Nanobody replacements against an Actinoplanes ATPase domain protein

The target is a histidine kinase/HSP90-like ATPase domain-containing protein from Actinoplanes, possibly just one domain of it.

Target sequence: MTPVLMRQWTIDDVHDLRILRAGLREEIVDADLFDPIAVVATEFATNVLRHGTPPATVRLLAEPGRLIVDVSDQDLVGEPQFGLRPRPMGEGGLGLFLVDTFAADCGWYRTERAKHTWASFPAPQ

Starting nanobody, numbered sequentially along the chain: QVQLQESGGGLVQAGGSLRLSCAASGNPRSFRVLGWYRQAPGKEREFVAAIPYDGNTAYADSVKGRFTISRDNAKNTVYLQMNSLKPEDTAVYYCASLIGDYWGQGTQVTVSS

However plausible they seem, all structures and binding effects here are computed predictions, and none has been measured.

1. Q: What do S30E and R32H do in the binder's CDR1? Ser30 grazes target Arg25, while Arg32 packs against target Ala31 and Asp35 and forms salt bridges with Asp32 and Asp35. A: The mutant is predicted to bind far worse, with no reliable pose. Histidine, shorter and mostly neutral, probably cannot replace arginine at this acidic patch, though Glu30 may share the blame. The starting design remains the incumbent.

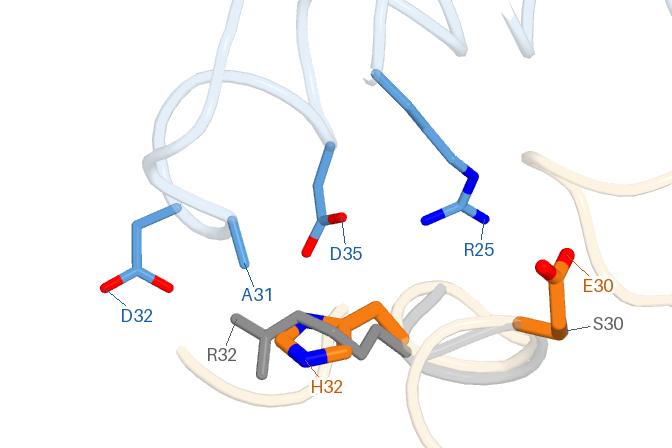
R32H and S30E, overlaid on the incumbent's pose near target Arg25, Ala31, Asp32 and Asp35, with old side chains gray, new ones orange and target residues blue. These views use one predicted model apiece and draw its polar contacts as dashes; the discussion ignores those that don't recur across predictions.

2. Q: What if G100D and D101G move an acid one place along CDR3? Binder Gly100 brushes target Arg21, and binder Asp101 forms salt bridges with target Arg18 and Arg21. A: The pair is predicted to weaken binding and is dropped. No dependable pose emerges. Net charge is unchanged, so the acid's placement, or the backbone freedom of Gly100, may matter.

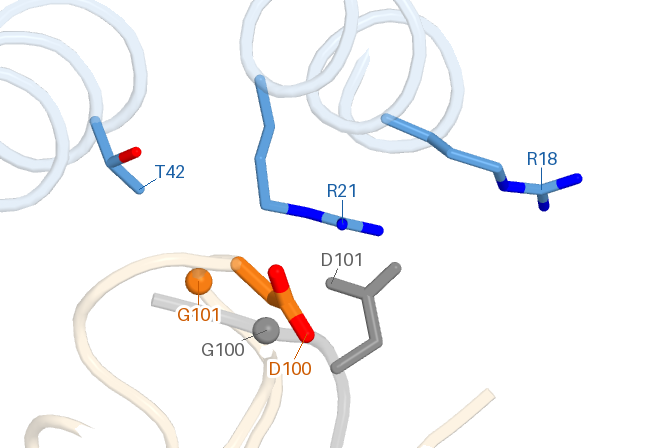
G100D and D101G with target Arg18, Arg21 and Thr42.

3. Q: How do N56H and I99F fare? Binder Asn56 in CDR2 only skims target Thr101, while Ile99 in CDR3 rests on target Phe34 and Ala38. A: Binding is predicted to be much weaker, and the incumbent stays. With the pose uncertain, one can only suspect that a rigid phenyl ring fits poorly against the helix where isoleucine sat. His56 could also contribute.

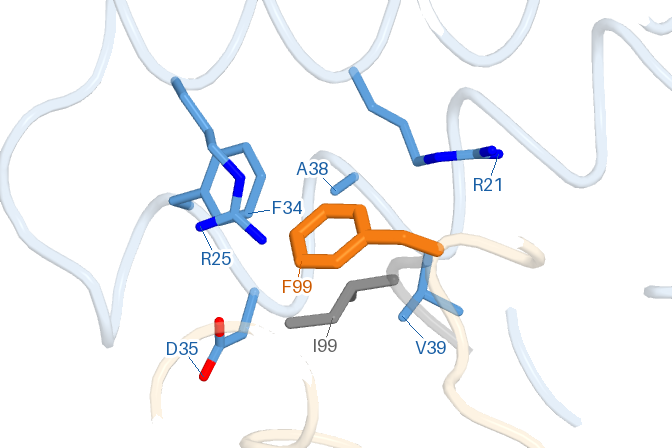
I99F overlaid on the incumbent's pose, near target Phe34, Asp35, Ala38 and Val39.

4. Q: What follows from P52L and Y59I in CDR2? Binder Pro52 packs against target Phe102, and Tyr59 makes glancing contact with target Phe97. A: The modelled interface improves greatly, and this mutant becomes the incumbent. Leu52 reaches target Pro36 as well as Phe102, while Ile59 remains marginal. Binder Asn56 and Ala58 now meet Phe102 too, and the backbone of Ile99 hydrogen-bonds to target Arg21. Leucine plausibly fills a hydrophobic space between target helices, although neither replacement is tested alone.

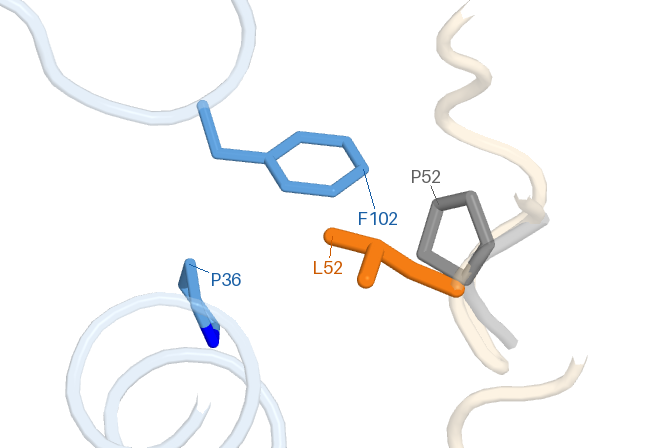
P52L with target Pro36 and Phe102.

5. Q: What happens with D54H and the reversion I59Y? Binder Asp54 lies near the like-charged target Asp32, and Ile59 grazes target Phe97. A: Predicted binding is about the same, so the incumbent stands. His54 hydrogen-bonds to Asp32 and Tyr59 still just brushes Phe97, but binder Leu52 loses target Pro36 and binder Asn56 loses target Phe102. Better polar chemistry may be offset by looser packing.

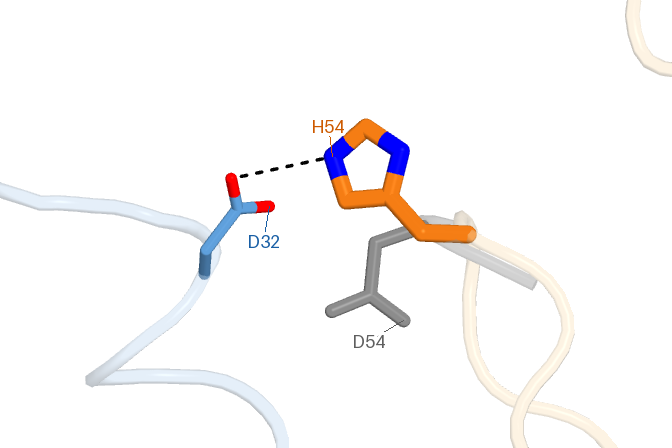
D54H with target Asp32.

6. Q: Where do V33K and N56W lead? Binder Val33 in CDR1 sits against target Asp35 and Val39, and binder Asn56 against target Phe102. A: They are predicted to weaken binding severely and are discarded. The model settles on no trustworthy pose. Lysine might pair with Asp35, but it would also put a charge against nonpolar Val39, and tryptophan may be too bulky for position 56.

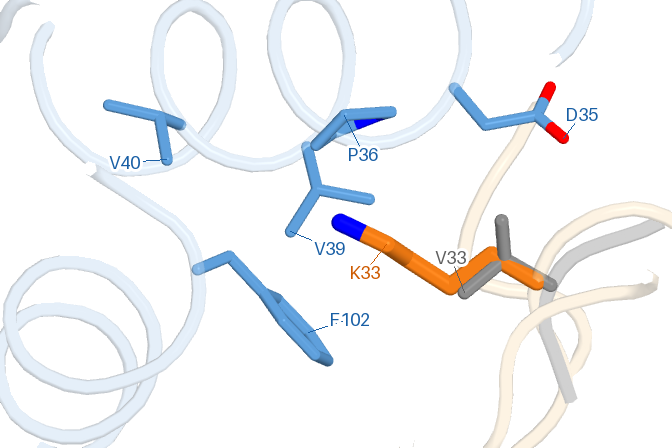
V33K overlaid on the incumbent's pose, near target Asp35, Pro36, Val39, Val40 and Phe102.

7. Q: What if I59Y is paired with D54P? Again binder Asp54 is close to target Asp32, and Ile59 lightly touches target Phe97. A: This mutant is predicted to bind worse than the incumbent, which stays. Pro54 has no lasting target contact, Tyr59 remains peripheral, and binder Ile99 loses its packing on target Phe34 and Asp35. Only position 54 differs from mutant 5, so histidine suits it better here, perhaps because proline offers no hydrogen bond and constrains the loop.

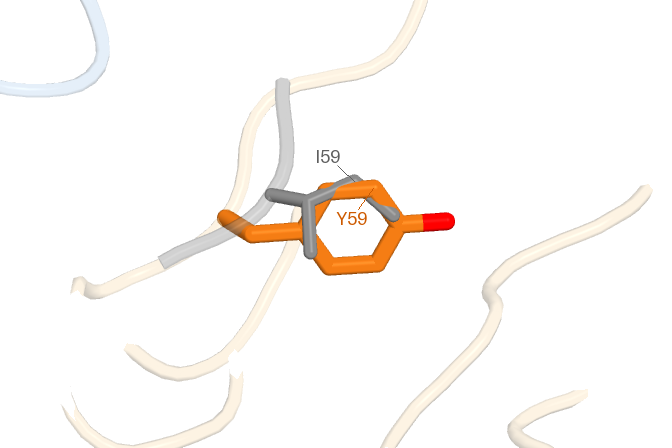
I59Y, with no target residue close enough to be drawn.

8. Q: What comes of enlarging neighbours with A58I and I59W? Binder Ala58 packs against target Thr101 and Phe102, and Ile59 skims target Phe97. A: The modelled interface deteriorates sharply, and neither replacement is kept. No credible pose is found. Alanine may lie too close to the target helix to allow a branched side chain, though the tryptophan could also be responsible.

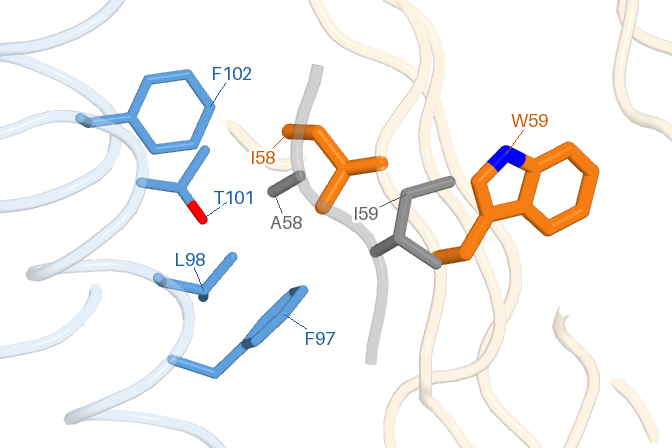
A58I and I59W with target Phe97, Leu98, Thr101 and Phe102.

9. Q: And D54N with A58L? Binder Asp54 neighbours the acidic target Asp32, while Ala58 lies on target Thr101 and Phe102. A: The mutant is predicted to bind far more weakly and is set aside. Asn54 finds no steady partner. Leu58 adds contact with target Phe97, but the pose shifts, parting binder Leu52 from target Pro36 and binder Asn56 from target Phe102. Extra bulk at 58 may push the surfaces out of register, which would also fit mutant 8.

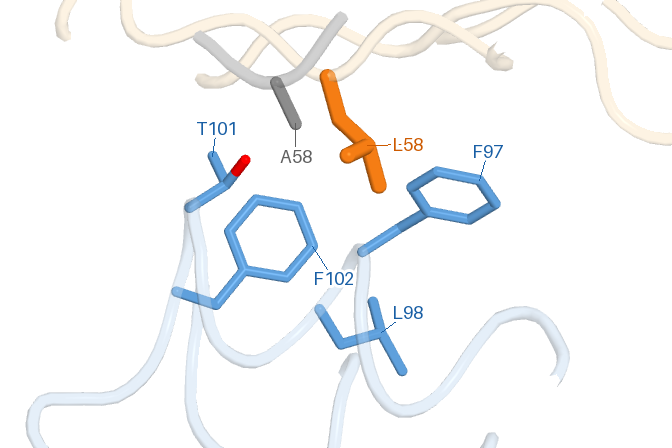
A58L with target Phe97, Leu98, Thr101 and Phe102.

10. Q: How does CDR2 respond to L52W and N56I? Binder Leu52 contacts target Pro36 and Phe102, and Asn56 also leans on Phe102. A: Predicted binding is far worse, leaving the incumbent in place. The pose is unresolved. Tryptophan may overfill the space that leucine occupies, and isoleucine lacks the hydrogen-bonding amide of asparagine, so either could be at fault.

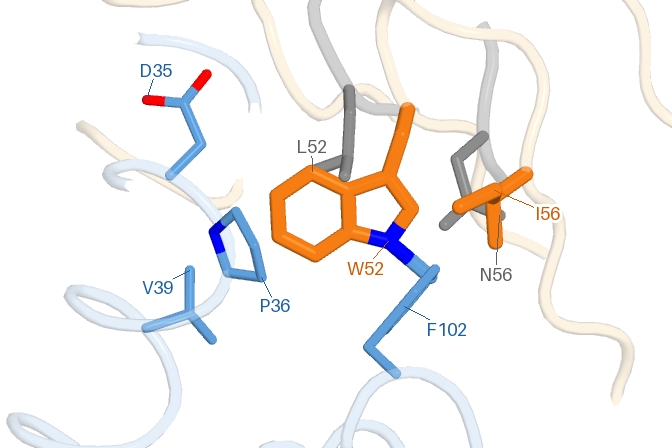
L52W and N56I with target Asp35, Pro36, Val39 and Phe102.

11. Q: What about S30A and F31I in CDR1? Neither binder Ser30 nor Phe31 holds a steady contact with the target in the incumbent. A: The pair is predicted to strengthen binding, and both replacements pass into a new incumbent. Ala30 and Ile31 make no steady target contact either, so contacts do not explain the gain. An effect on the loop that presents binder Arg32 and Val33 is one possibility.

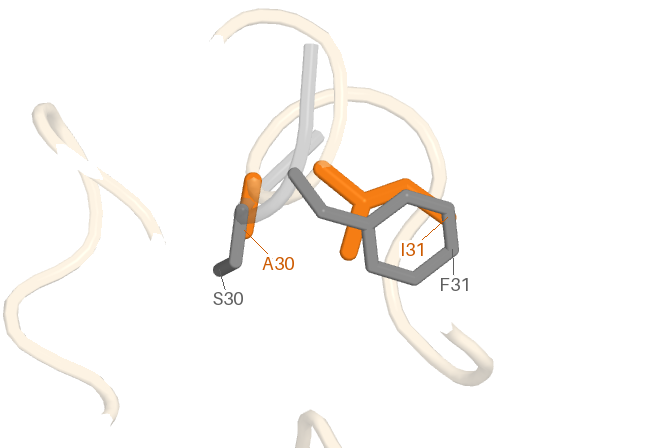
S30A and F31I, with no target residue near enough to be drawn.

12. Q: What is the effect of P28A and L52S? Binder Pro28 in CDR1 has no lasting target contact, whereas Leu52 packs against target Pro36 and Phe102. A: The mutant is predicted to bind much worse and is not carried forward. It adopts a different pose, with Ser52 against target Phe97 and Ala28 still without a partner. Small, polar serine probably cannot hold the hydrophobic site, though losing proline may also loosen CDR1.

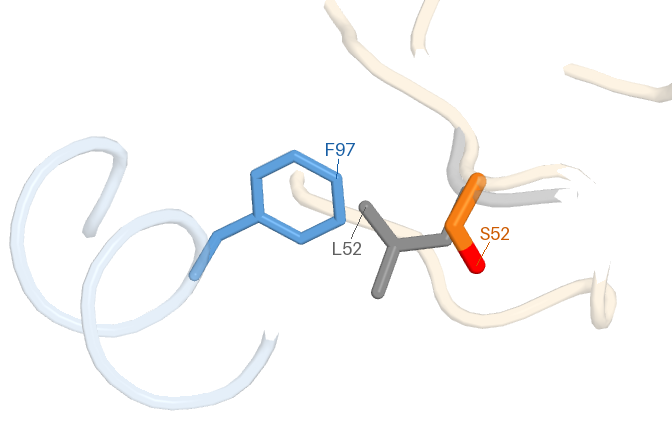
L52S, with the two binders superimposed, beside target Phe97.

13. Q: How do the conservative replacements R32K and I99V turn out? Binder Arg32 packs on target Ala31 and Asp35 and pairs with Asp32 and Asp35; Ile99 packs on target Phe34 and hydrogen-bonds through its backbone to target Arg21. A: They are predicted to weaken binding greatly, and the incumbent holds. No convincing pose results. Lysine keeps the charge but lacks the broad guanidinium group that can span neighbouring acids, and valine has less reach than isoleucine. Shape may matter at either site.

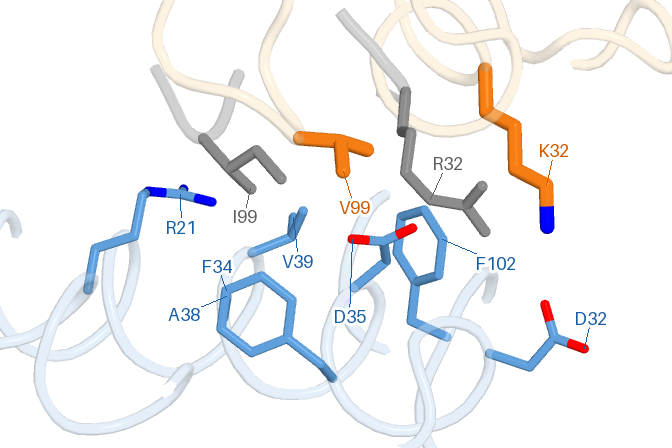
I99V and R32K with target Arg21, Asp32, Phe34 and Asp35 among the residues drawn.

14. Q: What if L52S comes with L98I? Binder Leu52 rests on target Pro36 and Phe102, and the binder's Leu98 in CDR3 rests on the target's Val39 and Leu98. A: The modelled interface deteriorates badly, so both are dropped. The complex has no reliable pose. Serine at 52 is shared with mutant 12, making it the likelier cause and leaving the effect of Ile98 unknown.

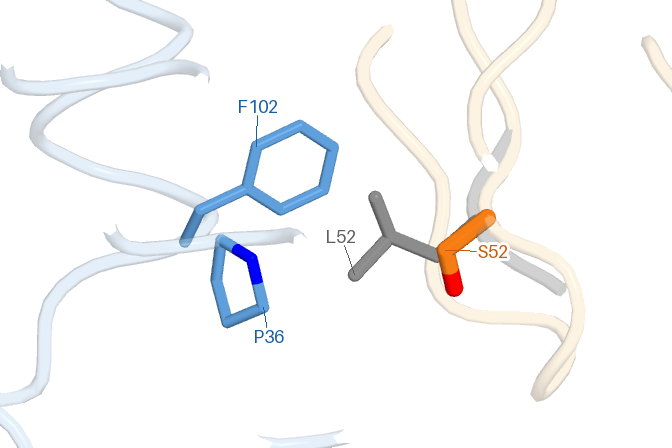
L52S overlaid on the incumbent's pose, near target Pro36 and Phe102.

15. Q: What do D54H and T57P do together? Binder Asp54 has no steady target contact in this incumbent, and Thr57 brushes target Thr101 and Phe102. A: The mutant is predicted to bind more tightly and takes over as incumbent. His54 hydrogen-bonds to target Asp32, Pro57 grazes only Thr101, and binder Asn56 stops packing on Phe102. The same hydrogen bond brought no net gain in mutant 5, so proline's stiffening of CDR2, or the differing background, may matter as well.

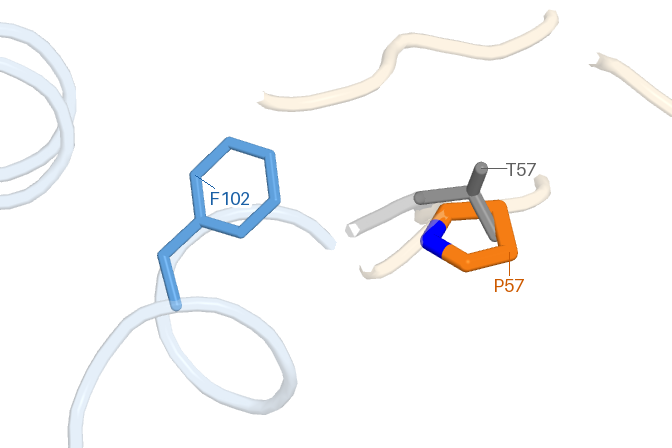
T57P with target Phe102.

16. Q: What results from R29E and P57V? Binder Arg29 in CDR1 sits near the like-charged target Arg25, and Pro57 just touches target Thr101. A: Binding is predicted to be far weaker, and the incumbent is retained. Glu29 does form a salt bridge with Arg25, and Val57 skims Thr101 and Phe102. However, binder Arg32 loses target Ala31 and binder Leu52 loses target Pro36. Either replacement may disturb packing that is worth more than the new charge pair.

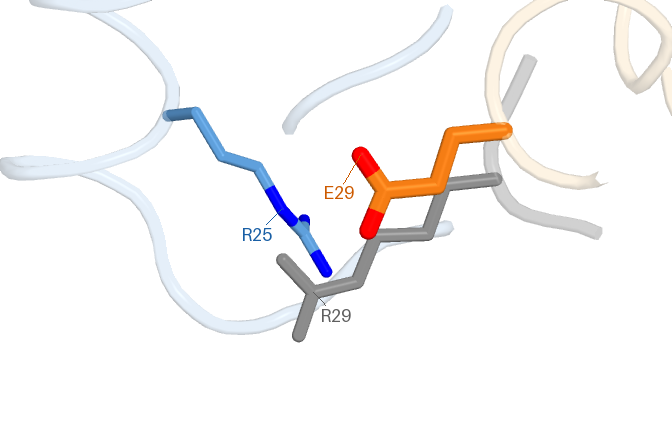
R29E with target Arg25.

17. Q: And R29E with R32G? Binder Arg29 faces target Arg25, while Arg32 packs on target Ala31 and Asp35 and forms salt bridges with Asp32 and Asp35. A: This mutant is predicted to bind far worse, so the incumbent stays. Glu29 packs and pairs with Arg25, and binder His54 gains packing on Asp32, but Gly32 hardly reaches Asp35. Binder Ala58 and Ala60 also lose target Leu98 and Phe97, respectively. Removing the Arg32 salt bridges is a likely cause, though Glu29 is common to this mutant and the previous one.

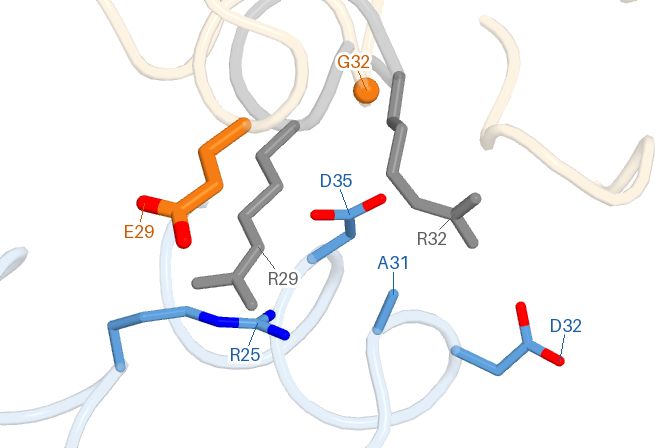
R32G and R29E with target Arg25, Ala31, Asp32 and Asp35.

The best design overall is mutant 15, carrying S30A, F31I, P52L, D54H, T57P and Y59I. It has a confidently modelled interface and is predicted to bind far better than the starting nanobody.

Final sequence: QVQLQESGGGLVQAGGSLRLSCAASGNPRAIRVLGWYRQAPGKEREFVAAILYHGNPAIADSVKGRFTISRDNAKNTVYLQMNSLKPEDTAVYYCASLIGDYWGQGTQVTVSS

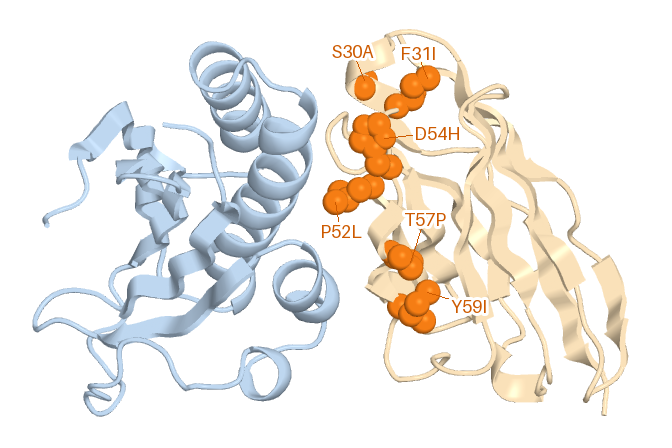
The whole final complex, with the target pale blue, the binder pale orange and the side chains that differ from the start as orange spheres.

What does this target want from a binder? The predictions favor close hydrophobic packing on its helices, with moderately sized side chains. Binder Leu52 covers target Pro36 and Phe102, binder Val33 and Leu98 meet target Val39, and binder Ile99 rests on target Phe34 while its backbone bonds to Arg21. A small Ala58 fits against target Leu98, Thr101 and Phe102, and framework Phe47, Ala60 and Asp61 lie on target Phe97.

At the target's acidic Asp32 and Asp35, the predictions favor arginine at binder position 32, with His54 as a further hydrogen-bond partner for Asp32. Binder Asn56 supplies a polar group for the backbone of target Thr101. Ala30, Ile31, Pro57 and Ile59 accompany the predicted gains with little or no target contact.

The predictions discourage replacing binder Arg32 or Ile99, even conservatively, adding bulk at 56 or 58, putting serine or tryptophan at 52, placing lysine at 33, or moving the CDR3 acid. Because every replacement comes in a pair, these cautions are inferences. An attractive new salt bridge, such as binder Glu29 with target Arg25, does not rescue a modelled interface that loses packing elsewhere.